# Substitutions in a nanobody against an anti-sigma F factor antagonist

Our target was the anti-sigma F factor antagonist from Lachnospiraceae: MQLNFDKVNNILIVSIEGEIDHHTAEEIRTRIEDEFYSLNVKNMIFDFSKVTFMDSSGIGMVIGRYKYVKNFGGKVVVAKVNETFDRIFKISGLYKIIKCYETLDEAVSAISGVIK

We started from this nanobody: QVQLVESGGGSVQAGGSLRLSCAASGNTFRLNAMGWFRQGPGKEREGVASINIEYGVTYYTDSVKGRFTISQDNAKNTIYLQMNSLKPEDTAMYFCAGDEVGVLPGQEPQYIDYWGRGTQVTVSS

Computed backbone of the complex, before any changes:
């Protein structure tokens, strides 16, 4: 499992490559919270384009990050979710609180509240 | 508010079975997921099993798969945990958990909305 962070304005983009299971989800959680706090960002986007496997630990990790970010008044969305993970997110209830976008640009625009 | 009350705990010999119940009351329309966490002696609280109330999808931690079964009775706002083939390692205080979004075994306990007081399960060798 590899984890990459990018910053766009006040948004942390979390790109996950490989498997998300009980072991890796704990590492991802810790690294995300450290990076989110140190970069003083407010919002988060998960990029799932390179995720190859995810169990309930992965779903729980994402929901937990939503609640973590919400404590600071921020938003969490997911992006580049394939058909398999799309169904997993739907039946877990994740989509009731977290929106999904096809591209990172769409996700960034949605979070920014953009020019309206 | 939501209140969660566990029952069905007790002592059993290894290989035995127990069935836990958790009844939800109060603003139960707020619950989207319920489940079970456990805390053994000197250990952190860990997820065991959970169920999404709307879709009925179940989740289990690896150590209990094939031995434990979670189920729900939506008319009674109650979930059950059937625990078979119990091992001494299953000895723990078992807590009912409820959440407005989700309850999953790998989730941090601090982000779960509602907790019961717990019911003790003791498995002797």
């Amino acid at each position: 499992m590899q984890l990459n962070f990018d910053k766009v304005n006040n948004i942390l983009i979390v790109s996950i490559e490989g498997e998300i299971d009980h072991h890796t989800a704990e590492e991802i959680r810790t690294r995300i919270e450290d990076e989110f706090y140190s970069l003083n960002v407010k919002n988060m986007i998960f990029d799932f384009s390179k995720v190859t496997f995810m169990d309930s630990s992965g779903i729980g990790m994402v929901i937990g990050r939503y609640k973590y970010v919400k404590n600071f008044g921020g938003k969490v969305v997911v992006a580049k979710v394939n058909e398999t993970f799309d169904r997993i997110f739907k039946i877990s209830g994740l989509y009731k609180i977290i929106k999904c976008y096809e591209t990172l640009d769409e996700a960034v625009s949605a979070i920014s509240g953009v020019i309206k | 508010q939501v209140q969660l009350v566990e029952s069905g705990g007790g002592s059993v010999q290894a290989g035995g079975s127990l069935r836990l119940s958790c009844a939800a009351s109060g603003n139960t329309f707020r619950l989207n997921a319920m489940g079970w966490f456990r805390q053994g002696p000197g250990k952190e609280r860990e997820g065991v099993a959970s169920i999404n109330i709307e879709y009925g999808v179940t989740y289990y931690t690896d150590s209990v798969k094939g031995r434990f079964t979670i189920s729900q009775d939506n008319a009674k706002n109650t979930i059950y945990l059937q625990m078979n083939s119990l091992k001494p390692e299953d000895t723990a205080m078992y807590f009912c958990a409820g959440d407005e979004v989700g309850v999953l075994p790998g989730q941090e306990p601090q982000y779960i909305d509602y907790w019961g007081r717990g019911t003790q399960v003791t498995v002797s060798s």

The site was largely helical, with hydrophobic target residues such as Ile63, Ile91 and Ile97 alongside the basic Arg29, Arg65, Lys67 and Lys96. Numbering runs sequentially along each chain, without an antibody scheme. Every structure and outcome here was computed, and no affinity was measured. A script chose the substitutions, and each round was compared with the parent sequence, the best design up to then.

## Round 1: V101H and I112W

Introduced into the binder, V101H and I112W gave a severely compromised predicted affinity. In CDR3, Val101 had rested against the target's Ile63, Lys67 and Ile97, while Ile112 had only grazed Lys67. The variant could not be placed reliably. Crowding was plausible, but either larger side chain could have been responsible.

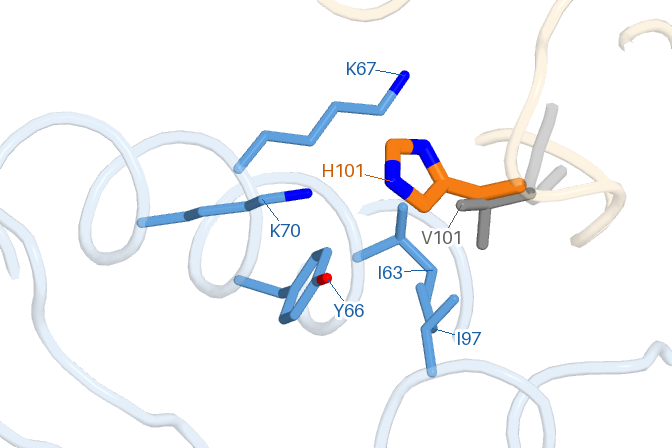
V101H near the target's Ile63, Lys67 and Ile97, with the old side chain gray, the new one orange and target residues blue. The close-ups each come from a single predicted structure, whose polar contacts are dashed; the discussion ignores those that don't recur across predictions.

## Round 2: P105R and E108A

With P105R and E108A installed, the nanobody was predicted to be an inferior binder. Pro105 had brushed the target's Ser56, and Glu108 had formed salt bridges with its Arg29 and Arg65. No dependable pose emerged. Removing an acid and adding a base probably suited those arginines poorly.

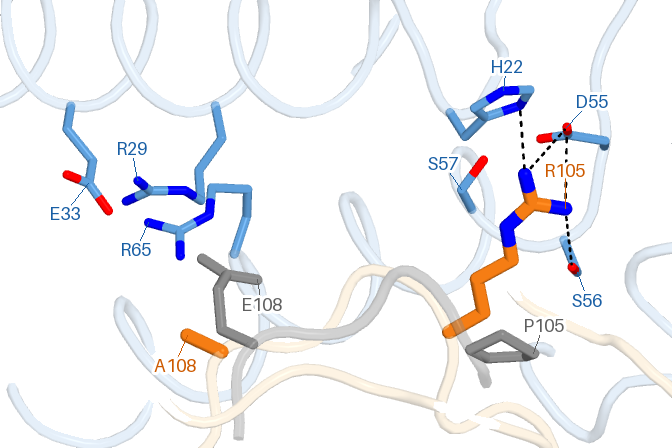
P105R and E108A with the target's Arg29, Ser56 and Arg65.

## Round 3: V57I

The V57I variant was dropped, with weaker predicted binding. In CDR2, Val57 had leaned on the target's Ile91. Isoleucine added only a methylene group, yet the pose became uncertain, so no new contacts could explain the loss.

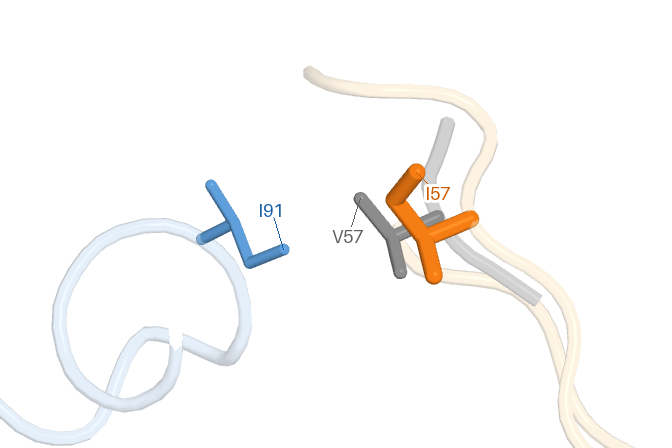
V57I beside the target's Ile91.

## Round 4: E108Y

On its own, E108Y sharply reduced the predicted affinity. The complex could not be modelled with confidence. Tyrosine offered a ring and a hydroxyl but no negative charge, suggesting that the salt bridges to the target's Arg29 and Arg65 had mattered.

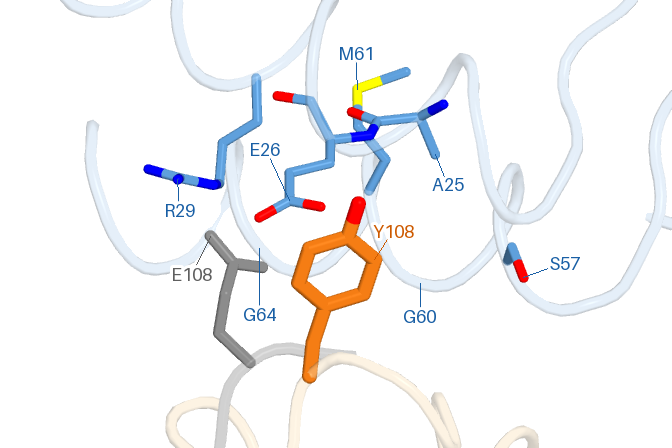
E108Y near the target's Arg29, Met61 and Gly64.

## Round 5: E54Y and Y59L

With E54Y and Y59L in CDR2, we had a far inferior binder by prediction. Glu54 had paired with the target's Lys96, and Tyr59 had lain against its Ser56. A charge and a ring contact were given up together, and without a trustworthy pose we could not apportion the cost.

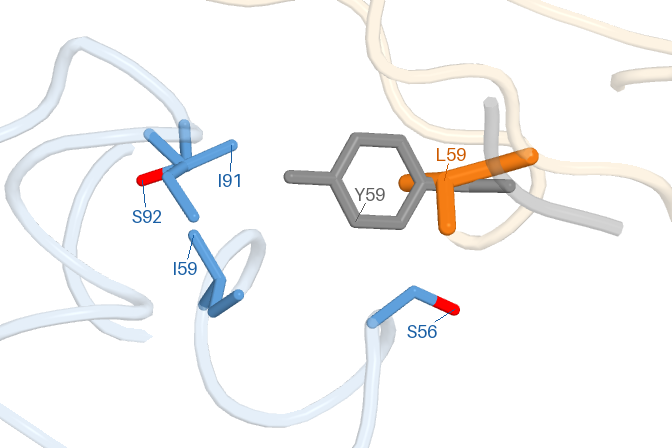
Y59L near the target's Ser56, Ile59, Ile91 and Ser92.

## Round 6: E108L

The E108L variant was set aside, its predicted binding much weaker. Again the placement was unreliable. Leucine was close to glutamate in size but could not form salt bridges. Small, aromatic and aliphatic replacements had now all fared poorly, pointing to a need for charge beside the target's arginines.

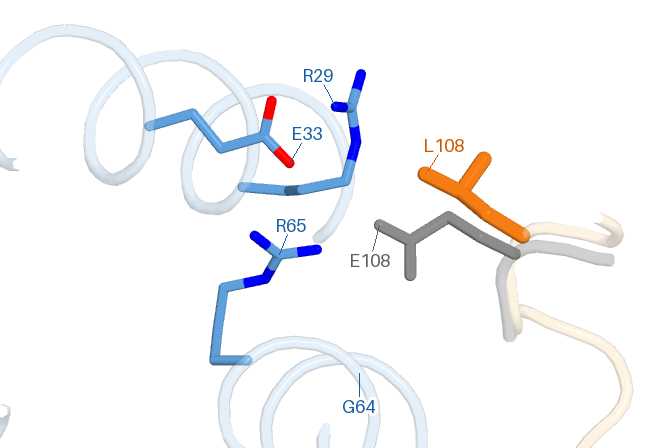
E108L with the target's Arg29, Glu33 and Arg65.

## Round 7: Y55V and G106Y

Introduced together, Y55V and G106Y greatly improved the predicted affinity, and both entered the parent sequence. Gly106 had scarcely reached the target's Ser57, whereas Tyr106 covered Ser56 and Ser57. Val55 kept only a trace of Tyr55's contact with the target's Ile91.

The binder's Glu100, Val101 and Val103 gained contacts with the target's Ile97, Gly93 and Ile59, respectively. Meanwhile, Asn32 lost its hold on the target's Lys96, and Val101 left Ile63. A better-seated CDR3 was a plausible explanation, though neither substitution was tested alone.

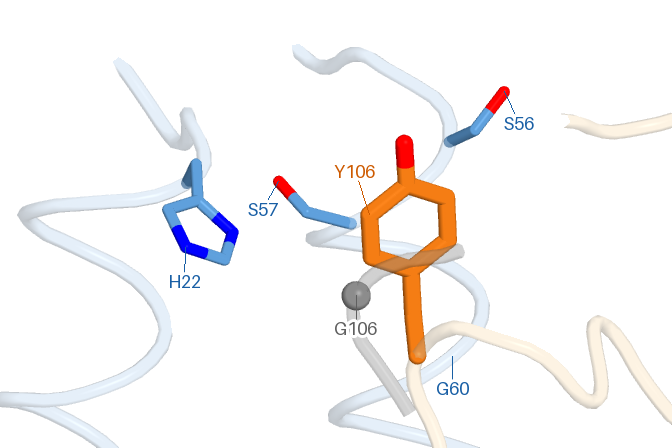
G106Y with the target's His22, Ser56, Ser57 and Gly60.

## Round 8: V57F and V101F

Carrying V57F and V101F, the nanobody was predicted to be a much poorer binder. Phe57 still met the target's Ile91. Phe101 exchanged valine's Gly93 contact for Ile63, Tyr66 and Lys67, keeping Ile97. However, the binder's Glu100 lost Ile97 and its Gln107 lost Gly60, so the added bulk may have displaced the loop.

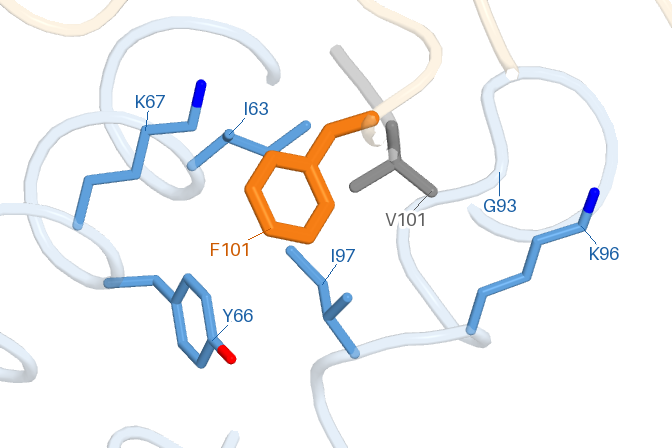
V101F among the target's Ile63, Tyr66, Lys67 and Ile97.

## Round 9: Y106L and Q107S

The variant with Y106L and Q107S was discarded, with far weaker predicted binding. Leu106 made no lasting contact where tyrosine had covered the target's serines. Ser107 traded glutamine's packing against the target's Gly60 and Ile63 for a backbone hydrogen bond with Arg29. The binder's Asp62 gained a hydrogen bond to the target's His22, but its Val57 and Glu100 lost their contacts. The new bonds apparently did not repay the lost packing.

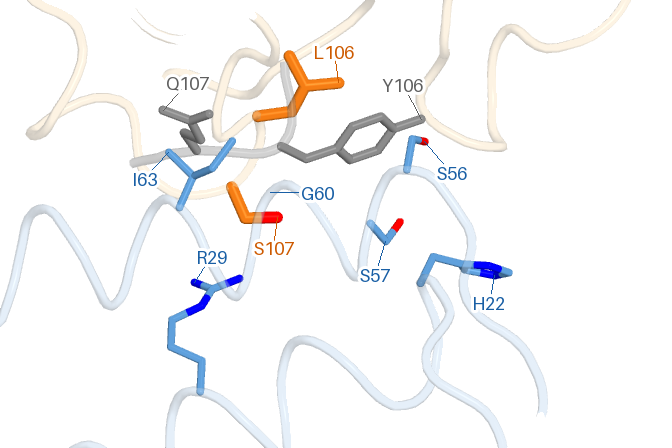
Y106L and Q107S with the target's Arg29, Ser56, Ser57, Gly60 and Ile63.

## Round 10: N32D and Y59F

Placed in the binder, N32D and Y59F heavily compromised the predicted affinity. In CDR1, Asp32 formed a salt bridge with the target's Lys96, which asparagine had only skimmed. Phe59, lacking tyrosine's hydroxyl, loosened against the target's Ser56 and just reached Ser92. Whichever substitution was responsible, an added salt bridge had not ensured a gain.

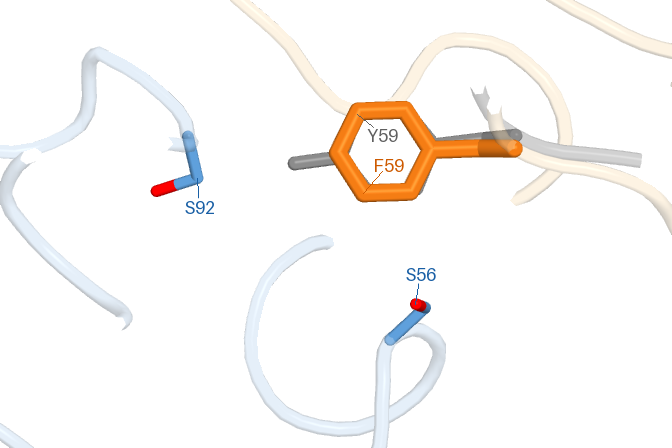
Y59F beside the target's Ser56 and Ser92.

## Round 11: F29S

With F29S installed, the nanobody was predicted to be a superior binder, and it became the parent sequence. Neither Phe29 nor Ser29 in CDR1 touched the target consistently, and the binder's Tyr59 lost its contact with the target's Ser56. The contacts did not explain the gain; an indirect effect on loop shape was one possibility.

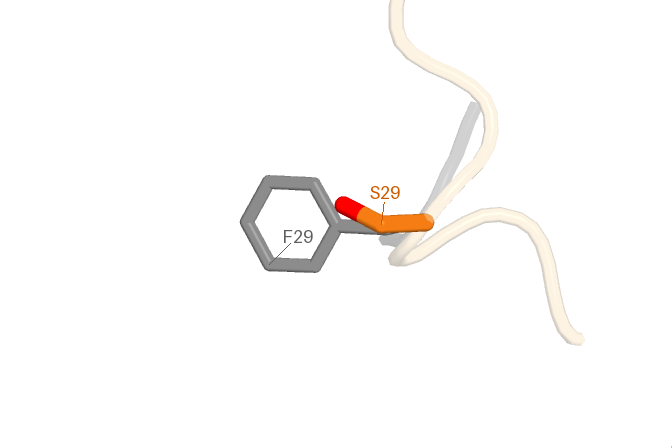
F29S in the binder, with no target residue close enough to be drawn.

## Round 12: E54D

The E54D variant brought no real gain or loss in predicted binding, so Glu54 stayed. The shorter aspartate preserved the salt bridge to the target's Lys96, whose flexible side chain could presumably accommodate either acid.

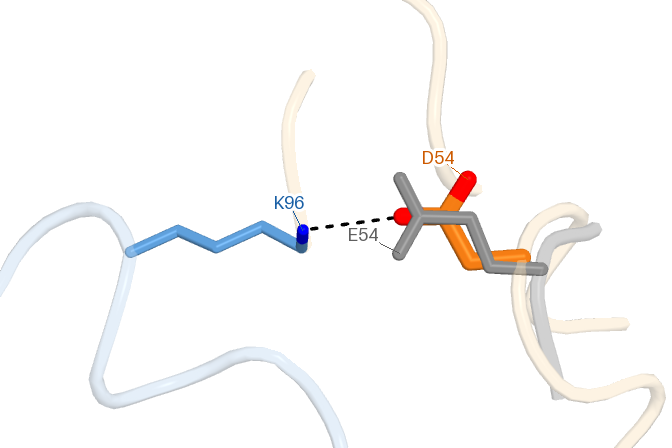
E54D beside the target's Lys96.

## Round 13: Q107V

Introduced alone, Q107V lowered the predicted affinity. Valine met the target's Gly60 and Ile63 as glutamine had, and the binder's Tyr111 even gained contact with Gly64. These contacts left the decline unexplained, although glutamine's length or polar tip may have helped.

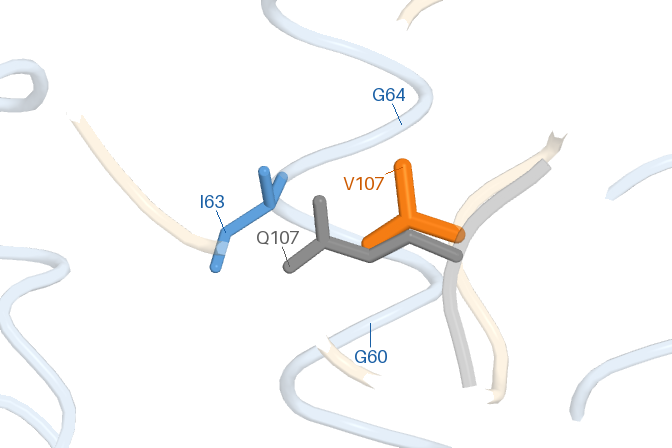
Q107V with the target's Gly60, Ile63 and Gly64.

## Round 14: G102S and Y106F

With G102S and Y106F in place, the model predicted a greatly inferior binder. Ser102, like glycine, only skirted the target. Phe106 kept the target's Ser57 but swapped Ser56 for His22. The binder's Tyr59 regained Ser56, while its Gln107 lost Ile63. Losing either tyrosine's hydroxyl or glycine's flexibility could have shifted the loop.

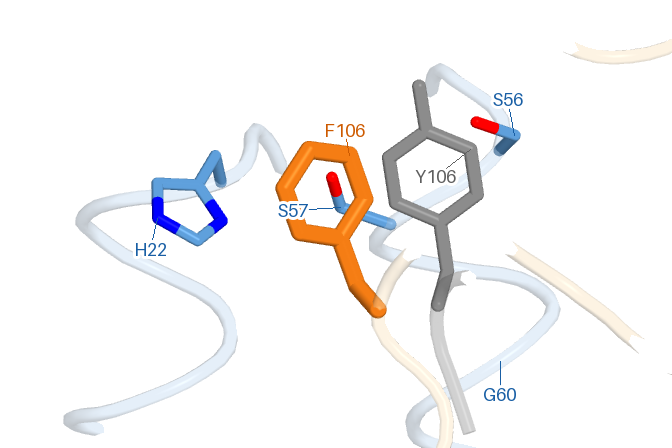
Y106F with the target's His22, Ser56 and Ser57.

## Round 15: V101G and Y106L

The variant with V101G and Y106L was dropped, its predicted binding far weaker. Gly101 retained little of valine's packing against the target's Gly93 and Ile97, and Leu106 again found no stable partner. The binder's Asn32 and Val55 re-engaged the target, but its Val57 lost Ile91 and its Gln107 lost Ile63. CDR3 had probably surrendered too much contact surface.

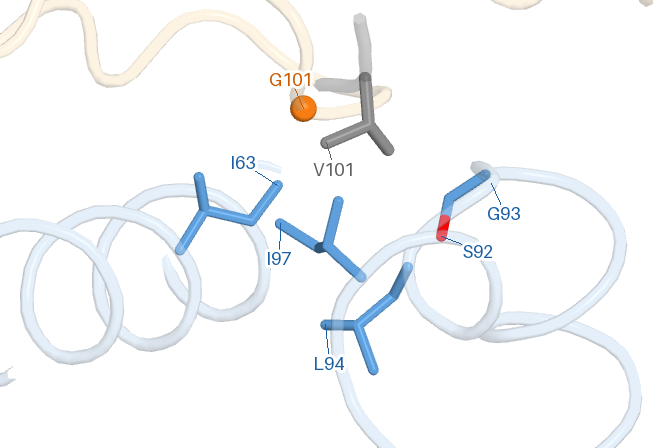
V101G near the target's Ile63, Gly93 and Ile97.

## The final design

The best design carried F29S, Y55V and G106Y. It had a confidently modelled interface and was predicted to bind far better than the starting nanobody.

Its sequence was: QVQLVESGGGSVQAGGSLRLSCAASGNTSRLNAMGWFRQGPGKEREGVASINIEVGVTYYTDSVKGRFTISQDNAKNTIYLQMNSLKPEDTAMYFCAGDEVGVLPYQEPQYIDYWGRGTQVTVSS

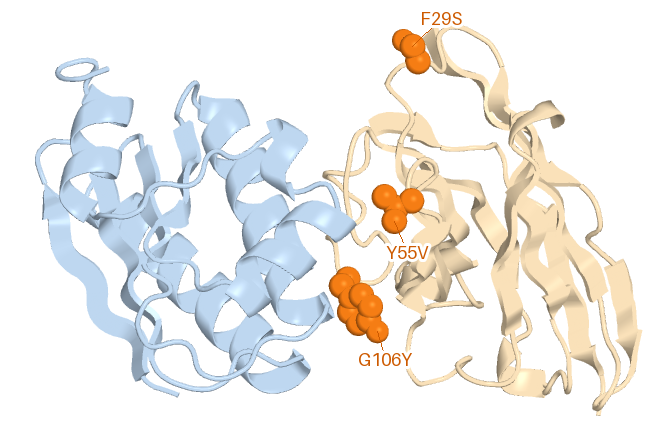
The final complex, with the target pale blue, the binder pale orange and the side chains that differ from the start as orange spheres.

## What this target wanted

The predictions favored acidic binder residues facing the target's basic ones: Glu108 at Arg29 and Arg65, despite the nearby Glu33, and either acid at position 54 for Lys96. The binder's Asp99 and Asp113 paired with Lys67, though neither was varied.

For packing, they favored the binder's compact Val57 against Ile91 and Val101 against Gly93 and Ile97, with Tyr106 over the target's serines and Gln107 along Gly60 and Ile63. The evidence for positions 101 and 106 came only from paired substitutions. The binder's Asn52, Glu100, Val103 and Tyr111 supplied further, untested contacts, and serine was preferred to phenylalanine at its position 29, away from the interface.

The predictions argued against neutralizing the binder's Glu108, enlarging Val57 or shortening Gln107 and, more tentatively, against resizing Val101 or replacing Tyr106. They also cautioned against judging a substitution by its new contacts without checking what the rest of the interface had lost.